# Editing a nanobody against an SCP domain-containing protein

The target is an SCP domain-containing protein from the Terrabacteria group.

Target sequence: MLAQVVVLTNREREKAGLAPLGVDPMLCAAADAHSRDMAARDFFAHTSPDGRTVSDRVTALGYRYSRVAENIAAGQTTAEEVVTGWMNSPGHRANILIPQLRQIGVGHATGGEYGTYWTQVFGTQL

Starting nanobody, numbered sequentially rather than by an antibody scheme: QVQLVESGGGLVQPGGSLRLSCAASGFTIINYAFNWYRQVPGQGLEWVTSIMIRGRTFYADSVKGRFTVSRDNPKSTVSLQMNSLKPEDTGVYYCMAEDPSDVNDKHWGQGTQVTVSS

Structure prediction before any mutation:
Amino acid sequence: MLAQVVVLTNREREKAGLAPLGVDPMLCAAADAHSRDMAARDFFAHTSPDGRTVSDRVTALGYRYSRVAENIAAGQTTAEEVVTGWMNSPGHRANILIPQLRQIGVGHATGGEYGTYWTQVFGTQL
Amino acid sequence: QVQLVESGGGLVQPGGSLRLSCAASGFTIINYAFNWYRQVPGQGLEWVTSIMIRGRTFYADSVKGRFTVSRDNPKSTVSLQMNSLKPEDTGVYYCMAEDPSDVNDKHWGQGTQVTVSS
């Protein structure tokens, strides 16, 4: 499921003439933790309910970057649904298509009011 | 144009109450999460409270039981009821709206001053 999110994301980048992203374990850990937090505390936001941002989350894991971005989704049950939804949303699509990105991490959790939570973290390491 | 305007700040004695308002214009707030932050002079922003799209609320430990955040989607407002105010609650209070479809599209108000005079 998560590997398919990466494959579908890189397919959209290829269609746009962009380099594919490599999976990074720190970005996956950040994405997984945020997905689990959204499910456990039942919230849907980029800013955690203690004020932490995606930047804070990846930095806490040792990811040093020149660029970071994040997409989230809730309620989708398949990788195709979530990637299609992001590509049909201008802000989410813009994040996927940032030319300077090099790495991706993905996370998924079940629970909370929406039933599922998905996180896609992008970066360019220093 | 998208705009957030905070109001309701002022000078109050310790133990008193204030109700802050965050009025949105140029967008519909139904799909936005809202956050209140405060800034003490010479320090960074401190997260105070959040209210999610569907109304779930979260509070910093320092304000739990004293502050209540609420939203009125038809009126495009978010409110922060602040009770049992303490001198350490003094600061400029900002609301911030977060669009879940764009991590880079955060809307901030200009802030409203709250002063709790001991």

All structures and outcomes described here are computed predictions, and none has been checked by experiment.

## Phe58Trp and Pro100Asp

Predicted binding by the Phe58Trp and Pro100Asp mutant falls far behind that of the running best, at this point the starting design. There, Phe58 in CDR2 rests against target Arg41, Phe43 and Pro49, while Pro100 in CDR3 meets target Phe44 and hydrogen-bonds through its backbone to target His46 and His92. The mutant cannot be placed reliably on the target. Either the larger ring or a charge beside target Phe44 could be responsible.

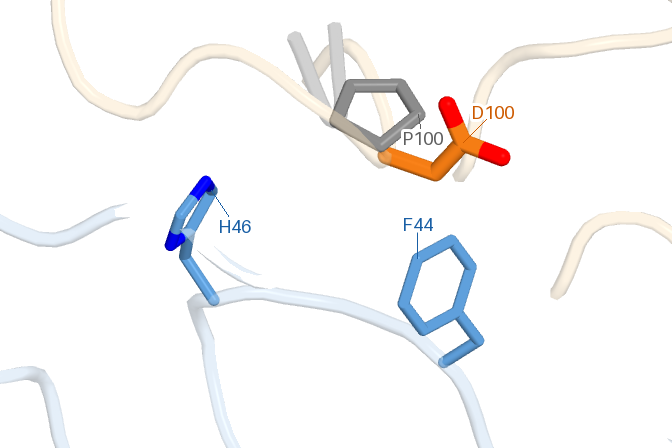
Pro100Asp beside target Phe44 and His46, with the old side chain in gray, the new one in orange and target residues in blue. Here and below, any dashes link polar atoms that lie close in one sampled model; the text counts only contacts that most of the models share.

## Phe58Leu and Ser101Leu

Once Phe58Leu and Ser101Leu are made, the modelled interaction is severely undermined. Ser101 in CDR3 lies against target His92 and shares a backbone hydrogen bond with it. Leucine adds nonpolar bulk there and removes the aromatic face at binder position 58, but no dependable complex emerges, and the two effects cannot be separated.

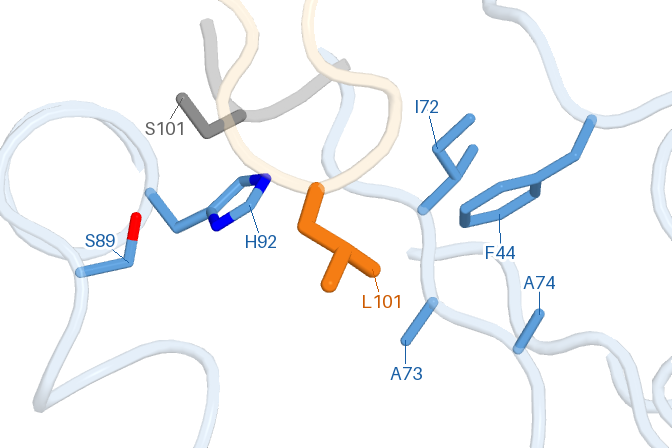
Ser101Leu among target Phe44, Ile72, Ser89 and His92.

## Ser50Pro

Ser50Pro makes predicted binding much weaker. Ser50 in CDR2 only grazes target Pro49, so that contact hardly explains why the mutant has no well-defined binding mode. Proline restricts the backbone and lacks an amide hydrogen, and it may distort the start of CDR2.

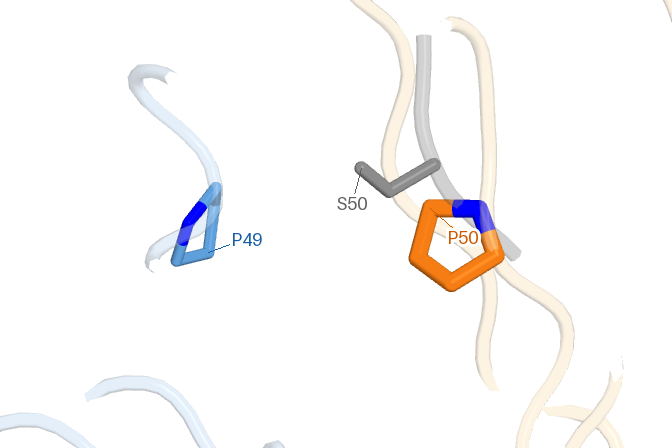
Ser50Pro next to target Pro49.

## Phe58Glu and Ser101His

Binding by the Phe58Glu and Ser101His mutant is predicted to trail far behind that of the running best, and its position on the target is uncertain. Glutamate puts a charge where a ring meets target Phe43 and Pro49, which may cost more than any attraction to target Arg41 repays. The new histidine could also crowd target His92.

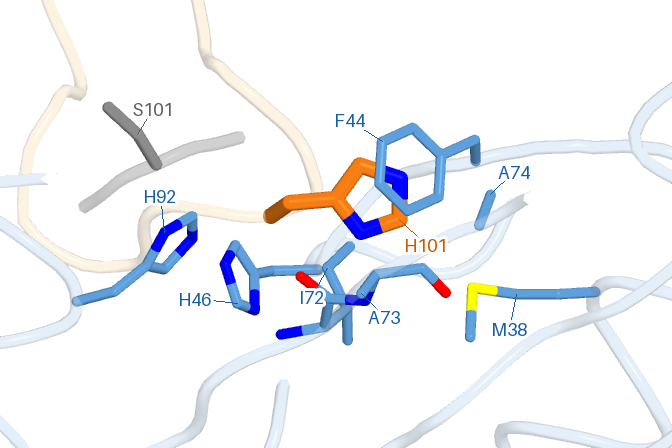
Ser101His laid onto the earlier design's pose, near target Met38, Phe44, His46 and His92.

## Arg54Ser

Once Arg54Ser is made, the computed interaction remains about as strong as in the running best. Arg54 in CDR2 contacts target Glu113 and Tyr114 and forms a salt bridge with the glutamate; serine keeps no lasting contact. Binder Ser101 also loses its packing and its backbone-to-backbone bond with target His92. The salt bridge thus seems dispensable, perhaps because water competes for both charges. The edit is not kept.

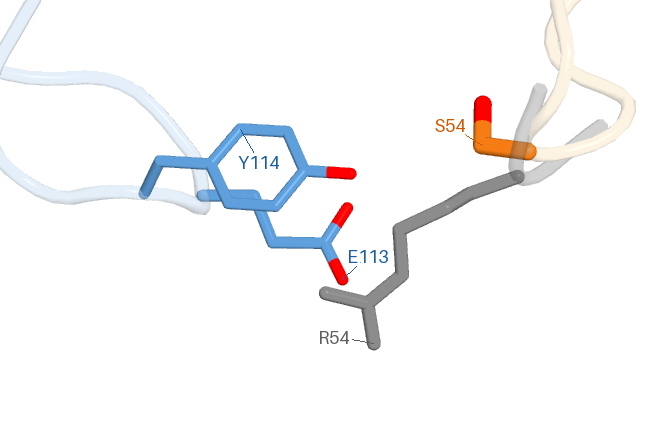
Arg54Ser with target Glu113 and Tyr114.

## Arg56Ile and Ser101Ala

Together, Arg56Ile and Ser101Ala make expected binding far weaker. Arg56 in CDR2 hydrogen-bonds to the backbone of target Arg41 and leans on target Asp42. An isoleucine side chain cannot donate such a bond, while alanine removes the hydroxyl at binder position 101. Either loss may matter, and there is no trustworthy structure of the mutant complex to consult.

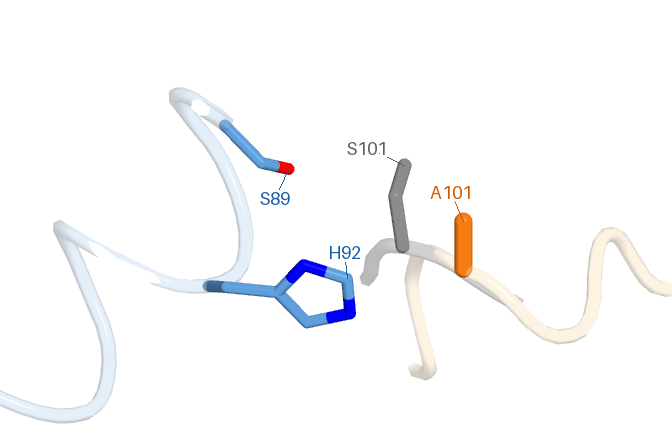
Ser101Ala near target Ser89 and His92.

## Ser101Asn

Predicted binding by the Ser101Asn mutant surpasses that of the running best. Whereas serine packs and hydrogen-bonds with target His92, asparagine merely brushes target Phe44 and His92, and binder Pro100 loses its backbone bond to that histidine. These contacts do not explain the gain. Ser101Asn is carried forward.

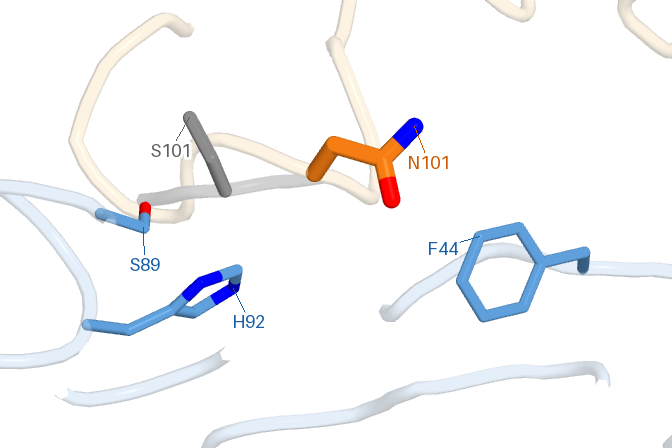
Ser101Asn with target Phe44, Ser89 and His92.

## Glu98His

With Glu98His in place, the modelled interaction is badly undermined. Glu98 in CDR3 sits against target His46 and Thr47, hydrogen-bonding to the backbone of both and to the threonine side chain. The mutant yields no reliable arrangement, plausibly because an imidazole cannot reproduce the reach and paired acceptor oxygens of glutamate.

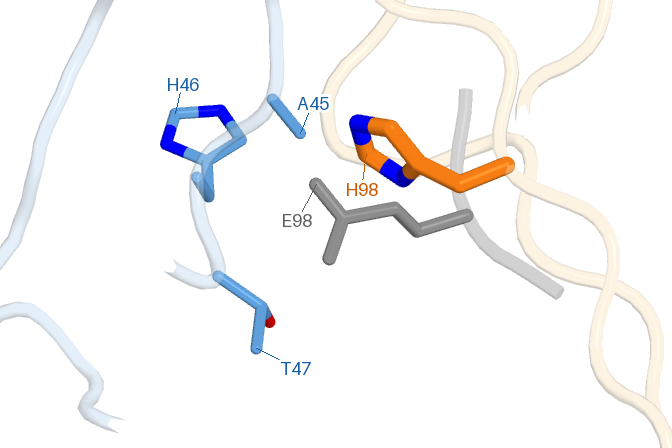
Glu98His beside target Ala45, His46 and Thr47.

## Asn35Arg and Arg54Ser

Asn35Arg with Arg54Ser makes predicted binding much weaker, leaving the docking unresolved. In the running best, Asn35 in CDR1 lightly touches target Thr47, and binder Arg54 pairs with target Glu113. Arg54Ser alone is about neutral in the starting design, so suspicion falls on Asn35Arg, whose long, charged side chain may not fit.

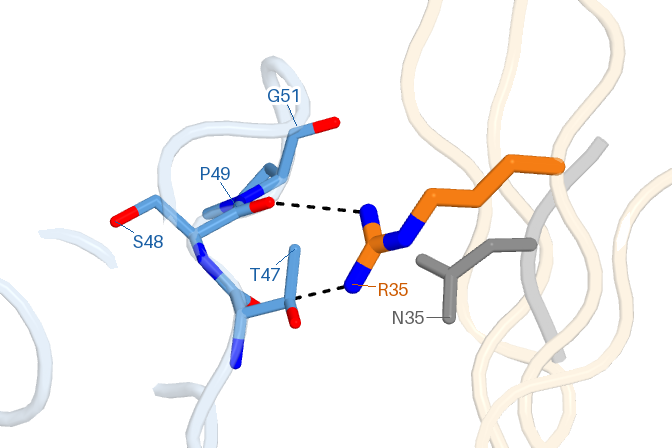
Asn35Arg near target Thr47, Ser48, Pro49 and Gly51.

## Met52Phe and Phe58Glu

Computed binding by the Met52Phe and Phe58Glu mutant lags far behind that of the running best. Both original CDR2 residues contact target Phe43, and the mutant finds no convincing fit. A rigid ring may suit this spot less than flexible methionine does, or glutamate may spoil the nonpolar packing; neither edit is tested alone.

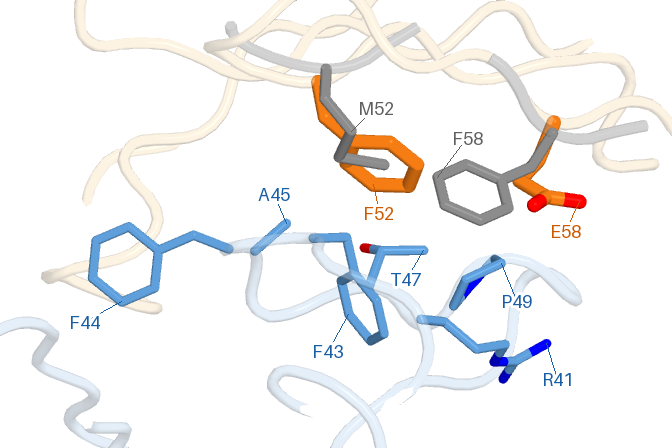
Met52Phe and Phe58Glu facing target Arg41, Phe43, Phe44 and Pro49.

## Arg54Pro and Asp99Asn

Once Arg54Pro and Asp99Asn are made, the predicted interaction is strengthened. Proline gives up the salt bridge but lies against target Glu113 and Tyr114. In CDR3, Asn99 skims target His46, where aspartate has no stable contact. Elsewhere, binder Met52 reaches target Pro49 and binder Pro100 reaches target Ile72, although binder Arg56 loses its bond to the backbone of target Arg41. Broader packing or removal of the CDR3 charge might account for the gain. Both edits enter the running best.

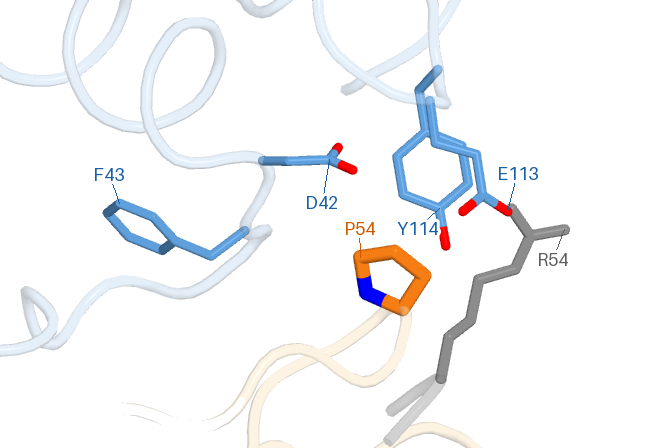
Arg54Pro with target Asp42, Phe43, Glu113 and Tyr114.

## Arg56Tyr and Phe58Met

Arg56Tyr and Phe58Met make modelled binding far weaker. In the running best, Arg56 forms a salt bridge with target Asp42, and binder Phe58 rests on target Arg41 and Pro49. The edits remove the charge from one site and the ring from the other, either of which could explain the lack of a credible complex.

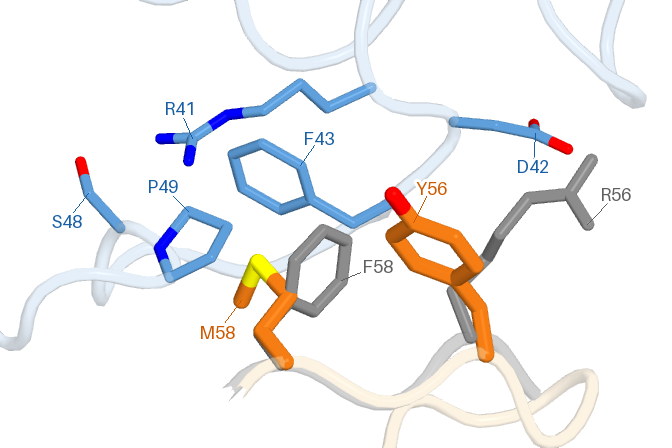
Arg56Tyr and Phe58Met laid onto the earlier design's pose, with target Arg41, Asp42, Phe43 and Pro49.

## Ser50Leu

Binding by the Ser50Leu mutant is expected to fall well short of that of the running best. Serine makes only glancing contact with target Pro49, yet leucine, like proline before it, leaves the binding mode uncertain. The two large losses suggest that this site needs a small residue with an ordinary backbone.

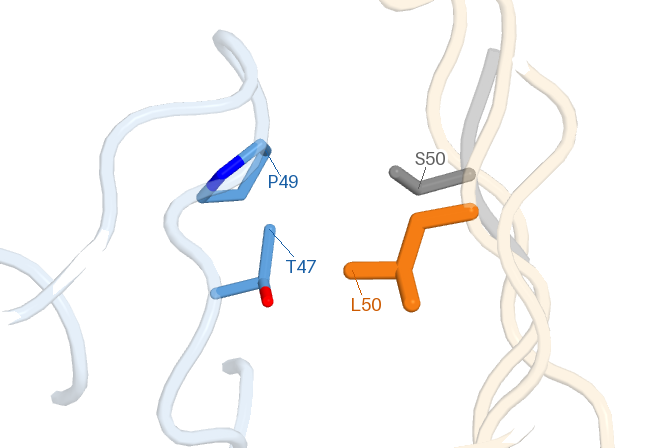
Ser50Leu beside target Thr47 and Pro49.

## Val103Met

After Val103Met, the computed interaction is stronger. Valine at this CDR3 position contacts only target His46. Methionine keeps that contact and extends to target Ala69 and Glu70, while binder Asp102 regains contact with target Gly91. The longer, flexible side chain probably helps by covering a strand surface beyond the reach of valine. The edit is retained.

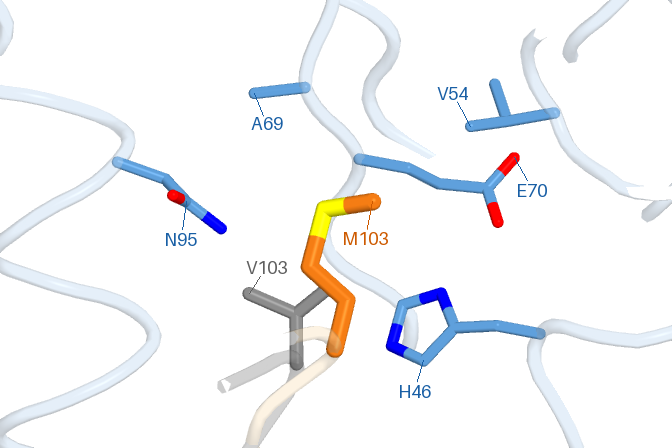
Val103Met among target His46, Val54, Ala69, Glu70 and Asn95.

## Glu98Lys

Glu98Lys makes predicted binding much weaker, with no dependable placement on the target. Lysine reverses the charge, and its side chain cannot accept the hydrogen bonds that glutamate receives from target His46 and Thr47. Together with Glu98His, this points to a specific need for the carboxylate.

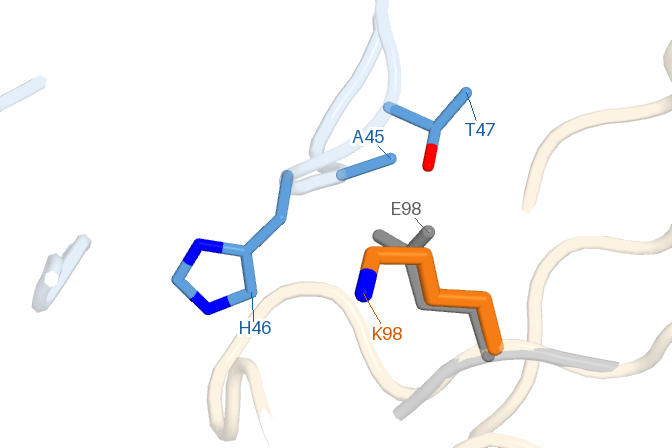
Glu98Lys laid onto the earlier design's pose, beside target Ala45, His46 and Thr47.

## Ala33Ser and Pro54Arg

Modelled binding by the Ala33Ser and Pro54Arg mutant exceeds that of the running best. Ser33 in CDR1, like alanine, just brushes target Ala45. Pro54, by now touching target Asp42, Glu113 and Tyr114, gives way to an arginine that contacts only the glutamate and restores the salt bridge. Binder Met52 loses target Pro49, binder Pro100 loses target Ile72, and binder Ile53 loses a backbone hydrogen bond with target Phe44.

The salt bridge may contribute, but its earlier dispensability argues against crediting it alone, and the contacts reveal no role for the new hydroxyl. Both edits are carried forward.

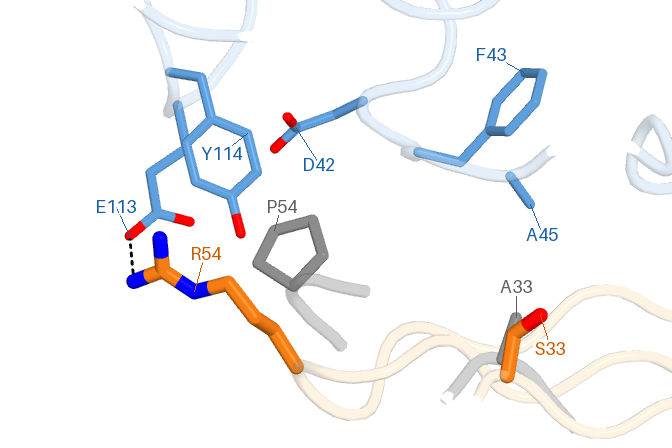
Ala33Ser and Pro54Arg with target Asp42, Phe43, Ala45, Glu113 and Tyr114.

## Pro100Glu

Once Pro100Glu is made, the predicted interaction is weakened. Glutamate preserves the contact with target Phe44 and the backbone bond to target His46, and it adds packing against target Ala45 and a bond to the histidine's backbone. These additions do not explain the decline, which may reflect lost loop rigidity or a partly buried charge.

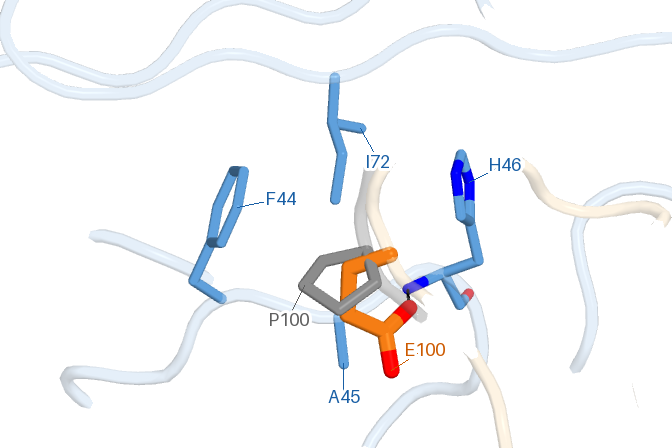
Pro100Glu near target Phe44, Ala45, His46 and Ile72.

## Pro100Met

Pro100Met makes computed binding far weaker. Methionine still lies against target Phe44, but the backbone hydrogen bond to target His46 disappears. Since charged and nonpolar replacements both lose ground, proline probably serves to hold CDR3 in shape, and the missing bond may explain the larger loss here.

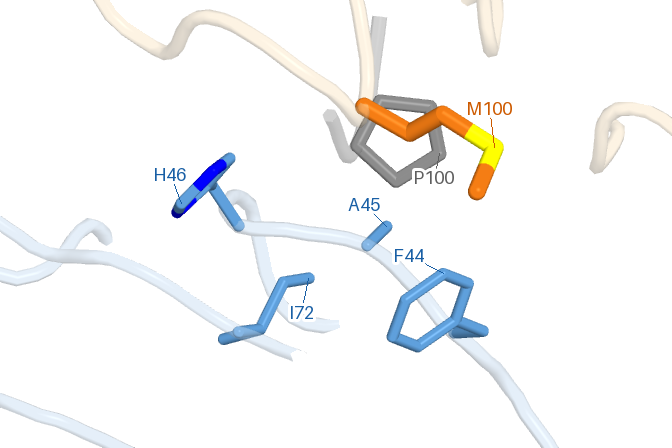
Pro100Met near target Phe44, Ala45, His46 and Ile72.

## Ala33Ser, Asp99Asn, Ser101Asn and Val103Met together

The overall best design carries Ala33Ser, Asp99Asn, Ser101Asn and Val103Met, with position 54 returned to arginine. It is predicted to bind far better than the starting nanobody, and its interface is modelled with confidence.

Final sequence: QVQLVESGGGLVQPGGSLRLSCAASGFTIINYSFNWYRQVPGQGLEWVTSIMIRGRTFYADSVKGRFTVSRDNPKSTVSLQMNSLKPEDTGVYYCMAENPNDMNDKHWGQGTQVTVSS

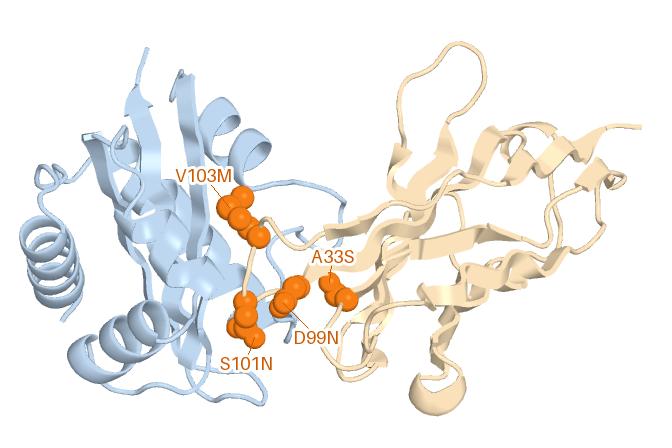
The whole final complex, with the target in pale blue, the binder in pale orange and side chains that differ from the start as orange spheres.

In CDR3, the predictions favor Glu98 as a hydrogen-bond acceptor for target His46 and Thr47, a rigid Pro100 against target Phe44, and a long, nonpolar Met103 spanning target His46, Ala69 and Glu70. They prefer asparagine to serine at binder position 101, which in the final complex contacts target His92 and bonds to it through the backbone, while binder Asp102 meets target Gly91.

Outside CDR3, the favored designs keep nonpolar Met52 and aromatic Phe58 against target Phe43, and Arg56 as a donor to the backbone of target Arg41, although these positions are edited only in pairs. Framework Trp47, never edited, covers target Pro49, Asp50 and Gly51. Binder position 54 is more permissive, despite its salt bridge.

The predictions disfavor replacing binder Glu98 or Pro100, placing proline or leucine at binder position 50 and, less certainly, placing arginine at binder position 35. They favor keeping those lightly contacting positions small, preserving the hydrogen bonds to the target's His46 and Thr47 loop, and extending nonpolar contact toward its neighbouring strand.